# Nanobody swaps against a bacterial 3-hydroxylacyl-ACP dehydratase

Target, 3-hydroxylacyl-ACP dehydratase: MANNGPAGYGLEDLLPHRPPMLIIGGIVEVDAEHAVTVNTVDPTWPMADREGVPSLIAVELAAQTAGICNGWVRIQTQGPASDQTGWLVAVKRAVFYAAHLPFGLELTVRAYNTLAFDKFREVSSRVHGDGRLLAEIVLQLYQP

Starting nanobody, numbered sequentially along its chain: EVQLVESGGGLVQAGGSLRLSCVASGITFGAYMMAWYRQPPGNERDWVATILGGITMYADSVKGRFTVSRDNAKNTLYLQMNSLEPEDTATYYCWDFYNGIWGQGTLVTVSS

Predicted starting complex, target first:
């Protein structure tokens, strides 16, 4: 049930990642320009220590959230068997307002496509937890 | 197909330095997450350091002593380990998060 998305598509339909590399908890919103996910900081995530995860994980969450948007568009235009492969090309900006995220914290991750050129996309993302802004991230992605 | 091969491990005295390398093949270099983990004898695998998009993060136990870096032209991830301590003795593993692939490991032994 955690993998169910809008219109019956699940996370594994929209992203190439599989557990344990798939770290998105659930889809709240998705359309052609943006996606919003909810995620709970989990001991199985990369970089996990005894208390939580360093905030660098927000960059990966942003990348996967943006990938959901791109996967949605590709399914709408090419069908559900379409290739969802994508790559993180660059992190143009990352500002973290917390150094470390404790286990159990629920994160809302918003990712917006701000520019597109050919197969490249620039994504602006914000990560919130407990009503506070925790990270601001700008990414460049490539989807062949 | 993605393969990761670690090298550079060996026996070193406490206070010494080693540089580990992880050569990747079958991978298109970008900014995706790569990491070093280590498994001390008889213990679980522990996170050491991560690089993602040029941003680096370190476990508290190695902060200030270890440096992770990446050379995209050589498809190589590095771990520079300085001021080594006997507690750093472990098999060190390179990890490619996107593909879920681990290297086979390289043993580092730090003698007192």
């Amino acid at each position: 049930m955690a993998n169910n998305g809008p219109a019956g598509y699940g996370l594994e339909d929209l992203l190439p990642h599989r557990p344990p590399m798939l770290i998105i908890g659930g889809i709240v919103e998705v359309d052609a320009e943006h996606a919003v996910t909810v995620n709970t900081v989990d001991p199985t995530w990369p970089m996990a220590d005894r208390e939580g995860v360093p905030s660098l994980i927000a960059v990966e969450l942003a990348a996967q959230t943006a990938g959901i948007c791109n996967g949605w568009v590709r399914i709408q235009t090419q069908g559900p068997a379409s290739d969802q492969t994508g790559w993180l090309v660059a992190v143009k900006r990352a500002v973290f307002y917390a150094a470390h995220l404790p286990f159990g914290l629920e994160l809302t991750v918003r990712a917006y496509n701000t520019l597109a050129f050919d197969k490249f996309r620039e994504v602006s993302s914000r990560v919130h937890g407990d009503g506070r802004l925790l990270a601001e991230i700008v990414l460049q992605l490539y989807q062949p | 197909e993605v393969q990761l091969v670690e090298s550079g491990g060996g026996l070193v005295q406490a206070g010494g330095s080693l540089r580990l390398s992880c050569v990747a093949s079958g991978i298109t270099f970008g900014a995706y997450m790569m990491a070093w983990y280590r498994q001390p004898p008889g213990n679980e695998r522990d996170w050491v350091a991560t690089i993602l998009g040029g941003i680096t993060m370190y476990a508290d136990s190695v902060k200030g002593r270890f440096t992770v870096s990446r050379d995209n032209a050589k498809n190589t991830l590095y771990l520079q380990m300085n001021s080594l301590e006997p507690e750093d003795t472990a098999t060190y593993y390179c990890w490619d998060f996107y593909n879920g692939i681990w290297g086979q490991g390289t043993l580092v032994t730090v003698s007192s």

All structures and effects on binding here are a model's predictions, not measurements.

## Tyrosine in place of Thr28 and Met57, valine in place of Trp95

Does this mutant gain or lose affinity relative to the working design, here the starting nanobody?

Result: It loses a great deal of predicted affinity. The original residues, in CDR1, CDR2 and CDR3, rest on the target's Trp87, Leu56 and Pro46 respectively. The mutant cannot be placed reliably, and no single swap can be blamed.

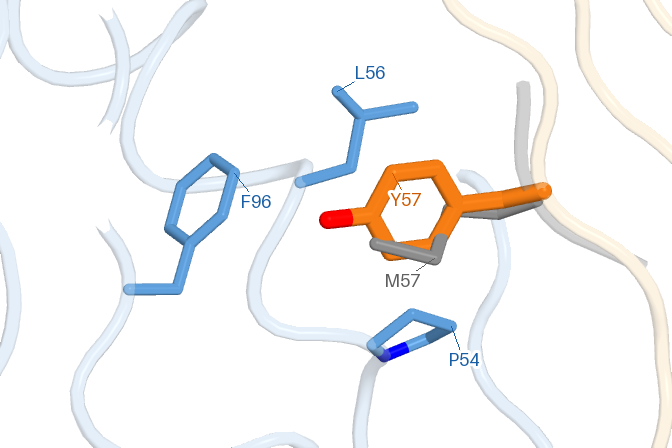
Tyrosine in place of Met57 near target Pro54, Leu56 and Phe96, with the old side chain gray, the new one orange and target residues blue. These views use one predicted model apiece and draw its polar contacts as dashes; the text goes by what most predictions agree on, which may be fewer bonds.

## Leucine in place of Tyr98

Is this swap affinity-enhancing, affinity-reducing or affinity-neutral?

Result: Strongly affinity-reducing, by prediction. In CDR3, Tyr98 lies against the target's His17 and Trp87 and hydrogen-bonds to its Gly86 backbone. Leucine yields no dependable pose, perhaps because it offers neither ring nor hydroxyl.

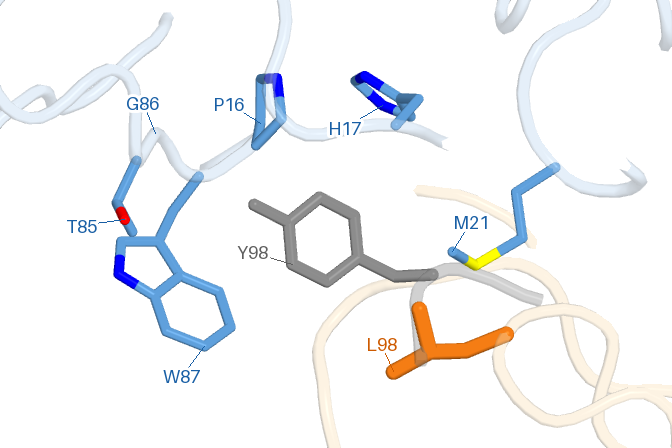
Leucine in place of Tyr98 near target His17, Gly86 and Trp87.

## Serine in place of Ala31

How should this mutant rank against the working design?

Result: Far below it in predicted binding. CDR1's Ala31 packs against the target's Leu88, and their backbones share a hydrogen bond. Serine keeps no stable contact, although binder Phe29 and Tyr32 gain some. A polar side chain may suit this hydrophobic strand poorly.

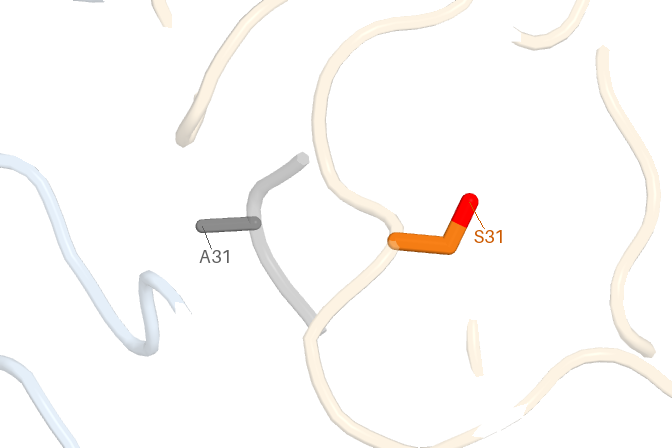
Serine in place of Ala31, with the old binder overlaid on the new pose and no target residue near enough to draw.

## Glutamate in place of Ala31

Does the mutant gain or lose affinity?

Result: Predicted affinity falls sharply. No trustworthy pose emerges. As with serine, polarity beside the target's Leu88 is a plausible cause, now with added charge and bulk.

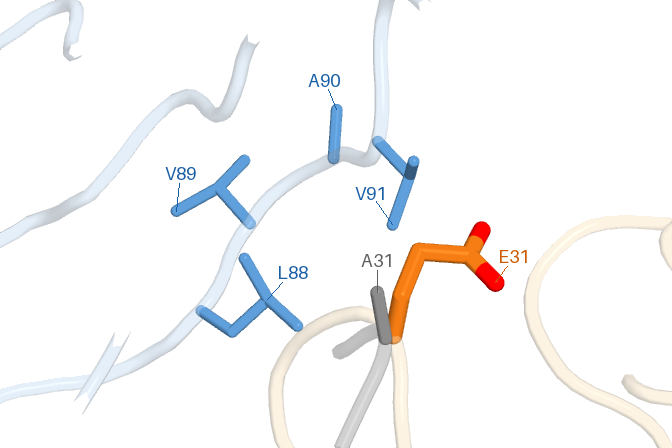
Glutamate in place of Ala31 near target Leu88 and Val89.

## Phenylalanine in place of Met33, alanine in place of Met57, asparagine in place of Gly100

Do these swaps enhance affinity, reduce it or leave it unchanged?

Result: They enhance predicted affinity, and this mutant becomes the working design. Phe33 keeps methionine's contacts with target Pro46 and Glu60, and Ala57 still meets target Leu56. In CDR3, Asn100 packs against target Met21, which glycine only grazed. Binder Phe29 and Tyr32 gain contacts, while Ala31 and Tyr98 lose their hydrogen bonds to the target's backbone. The credit cannot be divided among the swaps.

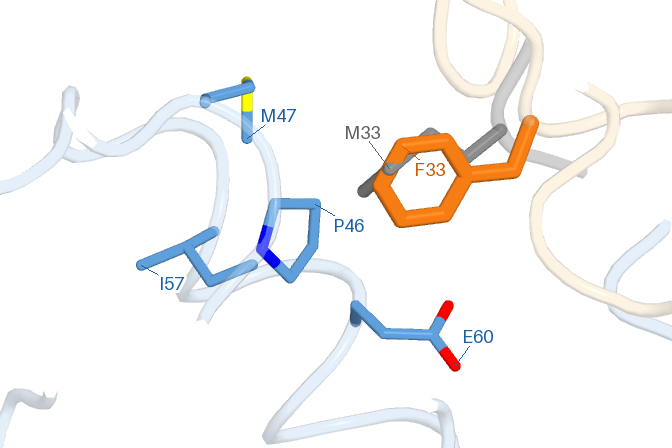
Phenylalanine in place of Met33 near target Pro46 and Glu60.

## Proline in place of Tyr32

Where does this mutant rank against the working design?

Result: Above it in predicted binding, so it becomes the working design, now carrying all four accepted swaps. Tyr32 lies on the target's Leu88 and Val89, whereas proline makes no lasting contact, so direct packing does not explain the gain. Proline restricts the backbone and may hold CDR1 in a useful shape. In this design, binder Ala31 again hydrogen-bonds to target Leu88, and binder Tyr98 hydrogen-bonds to target Glu60.

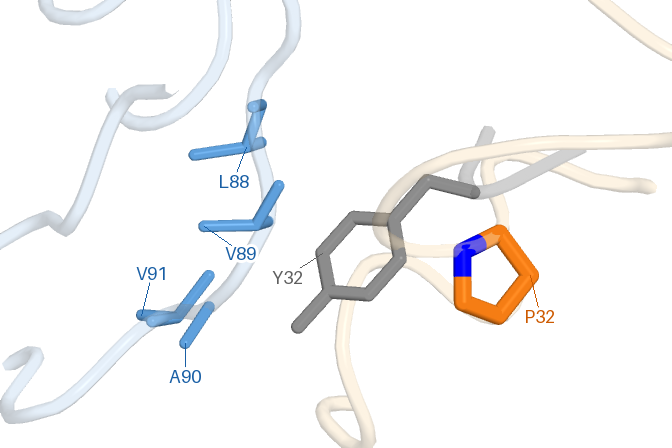
Proline in place of Tyr32 near target Leu88 and Val89.

## Tryptophan in place of Phe33

Is affinity gained or lost?

Result: Affinity is lost, the model predicts. Tryptophan keeps the target's Pro46 and Glu60 and adds its Met47 and Ile57. However, binder Asp60 now sits near target Asp49. The larger ring may nudge the nanobody into a poorer fit, with like charges close together.

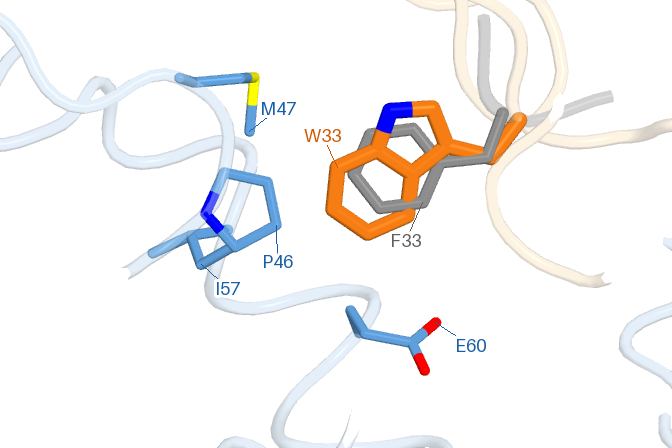
Tryptophan in place of Phe33 near target Pro46, Met47, Ile57 and Glu60.

## Tryptophan in place of Asn100

Which category fits this swap: enhancing, reducing or neutral?

Result: Roughly neutral for predicted affinity, so Asn100 stays. Tryptophan retains the target's Met21 and also reaches its Pro20. This position seems to have room for bulk without rewarding it.

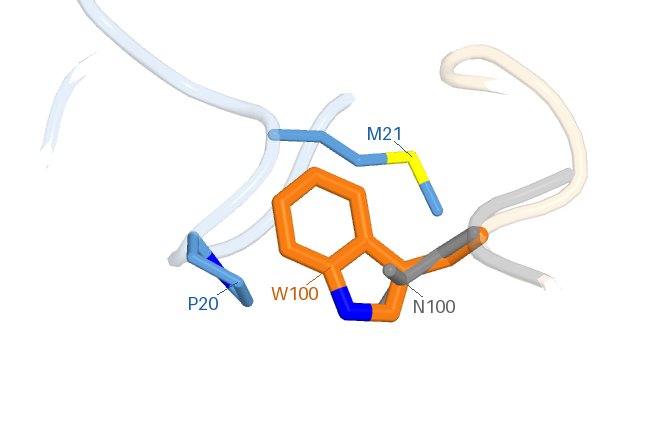
Tryptophan in place of Asn100 near target Pro20 and Met21.

## Arginine in place of Gly53

How does this mutant compare with the working design?

Result: It ranks below it in modelled binding. CDR2's Gly53 only brushes the target's Val91. Arginine packs against target Leu88 and Val89 and hydrogen-bonds to their backbones. These contacts do not explain the loss, though fitting a long side chain here may carry a cost.

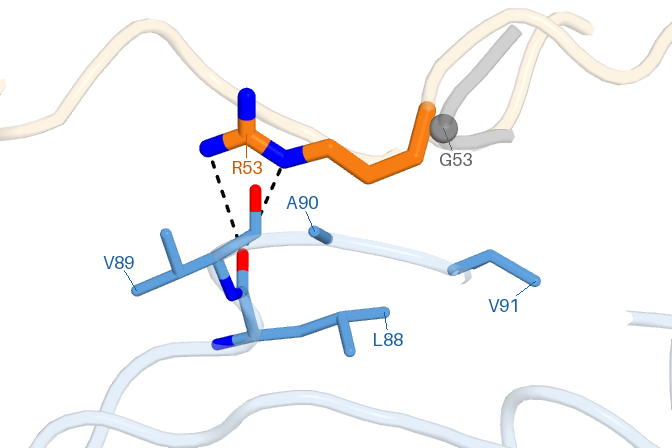
Arginine in place of Gly53 near target Leu88, Val89 and Val91.

## Aspartate in place of Phe29, methionine in place of Thr50, leucine in place of Asn100

Does this mutant gain or lose affinity?

Result: It suffers a large predicted loss. Asp29 still touches target Trp87, Met50 still touches target Met47, and Leu100 trades target Met21 for Pro20. Binder Phe33 leaves target Pro46, and the framework's Tyr37 and Trp47 both release target Met47, which binder Phe33 and Phe97 now meet. Disturbing the framework's hold may matter, but the responsible swap is unknown.

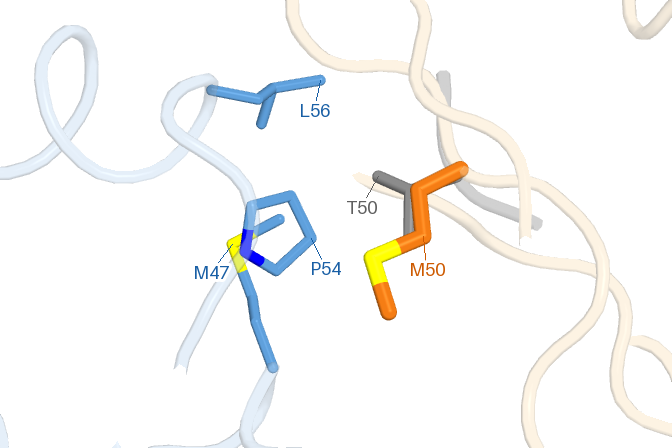
Methionine in place of Thr50 near target Met47, Pro54 and Leu56.

## Valine in place of Ala31, glutamate in place of Phe33, tryptophan in place of Ile55

Is this combination affinity-enhancing, affinity-reducing or affinity-neutral?

Result: Markedly affinity-reducing in the model. Val31 keeps the backbone bond to target Leu88 but packs on Val89. CDR2's Trp55 keeps target Leu56 and Val91, adding Arg93 and Ala94. Glu33 replaces hydrophobic packing with a negative charge beside target Glu60, which binder Tyr98 abandons. Repulsion is a likely contributor, though not tested alone.

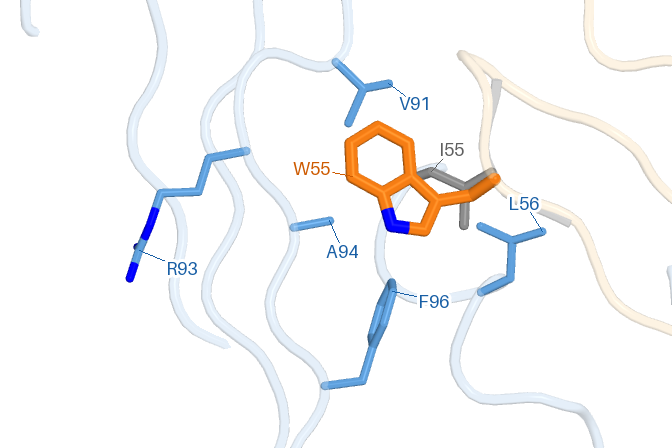
Tryptophan in place of Ile55 near target Leu56, Val91, Arg93 and Ala94.

## Methionine in place of Phe33

How should this mutant be ranked?

Result: About level with the working design in predicted binding, and Phe33 stays. Methionine covers the same target residues, Pro46 and Glu60, while binder Tyr98 moves its hydrogen bond from target Glu60 to the Gly86 backbone. A ring at position 33 appears unnecessary, so phenylalanine may not be what drove the earlier gain.

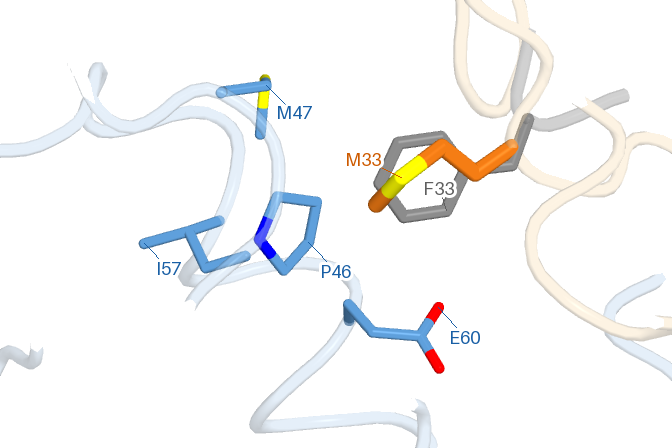
Methionine in place of Phe33 near target Pro46 and Glu60.

## Proline in place of Gly30, isoleucine in place of Phe33, phenylalanine in place of Trp95

Does affinity rise or fall?

Result: Computed affinity falls steeply. Gly30 skims the target's Leu88 and Val89, but Pro30 holds no contact, and neither does Ile33. Phe95 merely grazes target Met21. Both positions 33 and 95 thus give up target Pro46, and binder Phe97 and Tyr98 leave target Glu60. Losing this cluster probably hurts, whichever swap causes it.

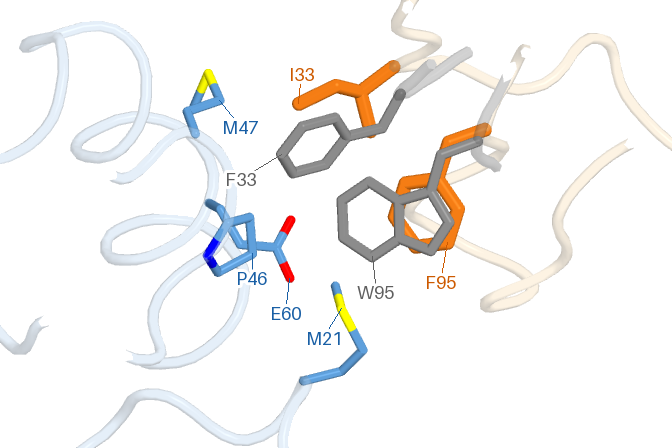
Isoleucine in place of Phe33 and phenylalanine in place of Trp95 near target Met21, Pro46 and Glu60.

## Tryptophan in place of Phe29, isoleucine in place of Thr50, tyrosine in place of Gly53

Are these swaps enhancing, reducing or neutral?

Result: They reduce predicted affinity. Trp29 loses phenylalanine's contact with target Trp87, while Ile50 adds target Leu56 to Met47. Tyr53 reaches target Val59, Ala63, Val89 and Val91 and hydrogen-bonds to Glu60. The pose shifts, and binder Ala57 and Asn100 lose contacts. Bulk at position 53 is again a suspect, though the other swaps may contribute.

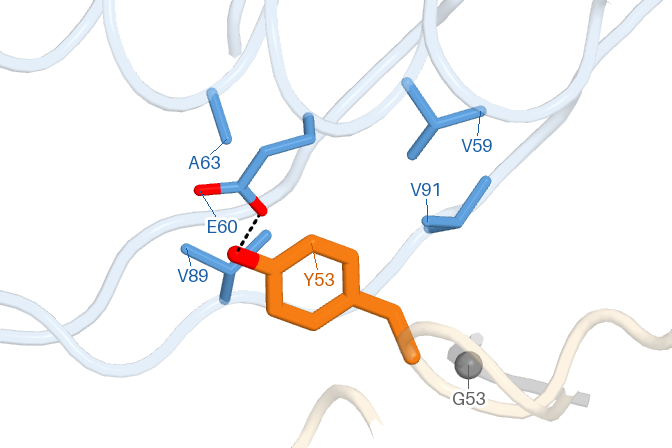
Tyrosine in place of Gly53 near target Val59, Glu60, Ala63, Val89 and Val91.

## Aspartate in place of Ala31 and Tyr98, asparagine in place of Phe33

Where does this mutant stand against the working design?

Result: Far below it in predicted binding. No credible pose is found. The original residues pack against the target's Leu88, Pro46 and Glu60. Short polar replacements would shed that packing, and Asp98 could repel target Glu60.

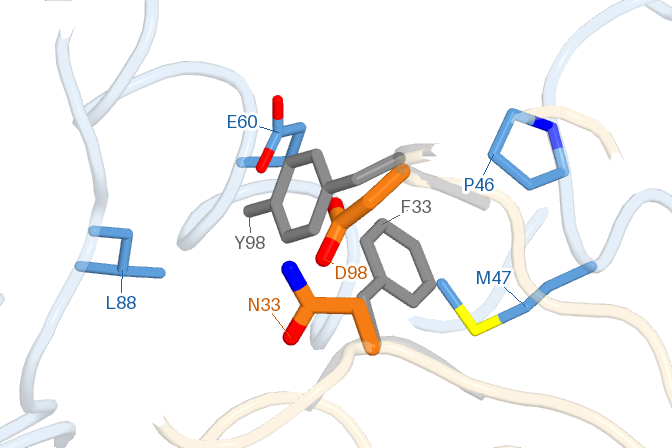
Asparagine in place of Phe33 and aspartate in place of Tyr98, overlaid on the earlier design's pose near target Pro46, Glu60 and Leu88.

## Alanine in place of Gly53, phenylalanine in place of Tyr98, glutamine in place of Asn100

Does this mutant gain or lose affinity?

Result: Neither, by prediction, so the working design stands. Ala53 settles against target Val91, and Gln100 keeps target Met21. Phe98 loses the hydrogen bond to target Glu60 and only brushes it and Met21. Given leucine's earlier result, the ring at 98 may matter more than the hydroxyl, although the accompanying swaps could mask a cost.

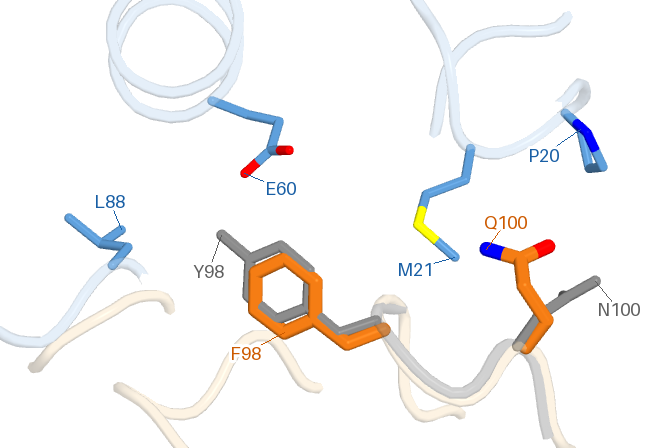
Phenylalanine in place of Tyr98 and glutamine in place of Asn100 near target Met21 and Glu60.

## Leucine in place of Phe33

How would you categorise this swap's effect on affinity?

Result: Approximately neutral in the model, so Phe33 remains. Leucine keeps target Pro46 but not Glu60. Binder Tyr98 also leaves Glu60, while binder Leu52 picks it up. A medium-sized hydrophobic side chain covering target Pro46 seems sufficient.

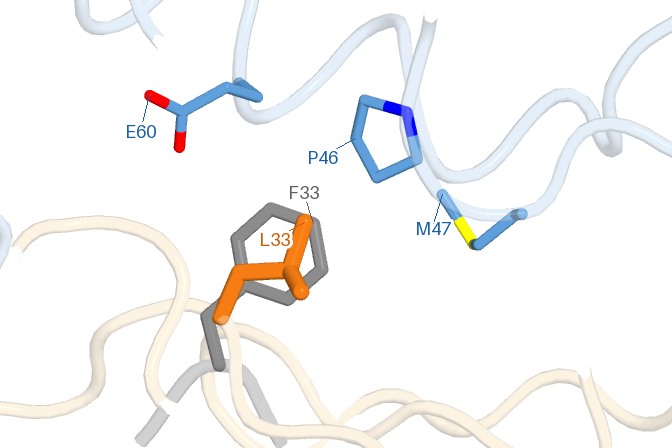
Leucine in place of Phe33 near target Pro46, Met47 and Glu60.

## Glutamate in place of Leu52

How does this mutant rank against the working design?

Result: Far below it in predicted binding. CDR2's Leu52 rests on the target's helical Leu56 and Val59. Glutamate still touches both but also presses against target Glu60. Partly burying one negative charge beside another probably explains the drop.

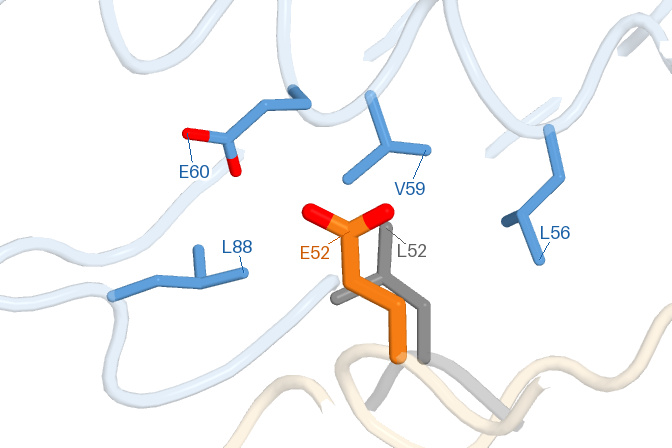
Glutamate in place of Leu52 near target Leu56, Val59 and Glu60.

## The final design and what this target wants

The best design carries Pro32, Phe33, Ala57 and Asn100. It is predicted to bind far better than the starting nanobody, with a confidently modelled interface.

Final nanobody: EVQLVESGGGLVQAGGSLRLSCVASGITFGAPFMAWYRQPPGNERDWVATILGGITAYADSVKGRFTVSRDNAKNTLYLQMNSLEPEDTATYYCWDFYNNIWGQGTLVTVSS

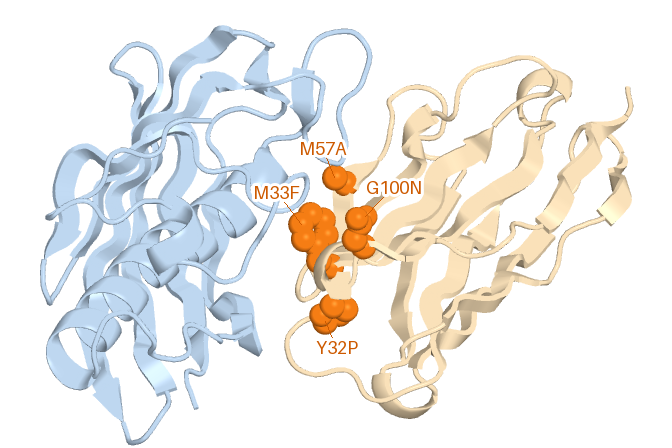
The whole final complex, with the target pale blue, the binder pale orange and side chains that differ from the start as orange spheres.

The predictions favor a largely hydrophobic interface. Binder Phe33, Trp95 and Phe97 cover target Pro46, with phenylalanine, methionine or leucine all serving at 33. Binder Tyr37 hydrogen-bonds to the backbone of target Met47, which binder Trp47 and Thr50 pack against. Binder Leu52, Ile55 and Ala57 surround target Leu56.

In CDR1, they favor Phe29 on target Trp87, a small nonpolar Ala31 bonded to the backbone of target Leu88, and proline at 32. Binder position 53 appears to need a small residue and 98 an aromatic one, while 100, beside target Met21, accepts varied side chains.

They disfavor acidic residues near target Glu60, polar residues at binder position 31, tryptophan at 33 and bulk at 53. Extra contacts alone are a poor guide to predicted affinity for this target.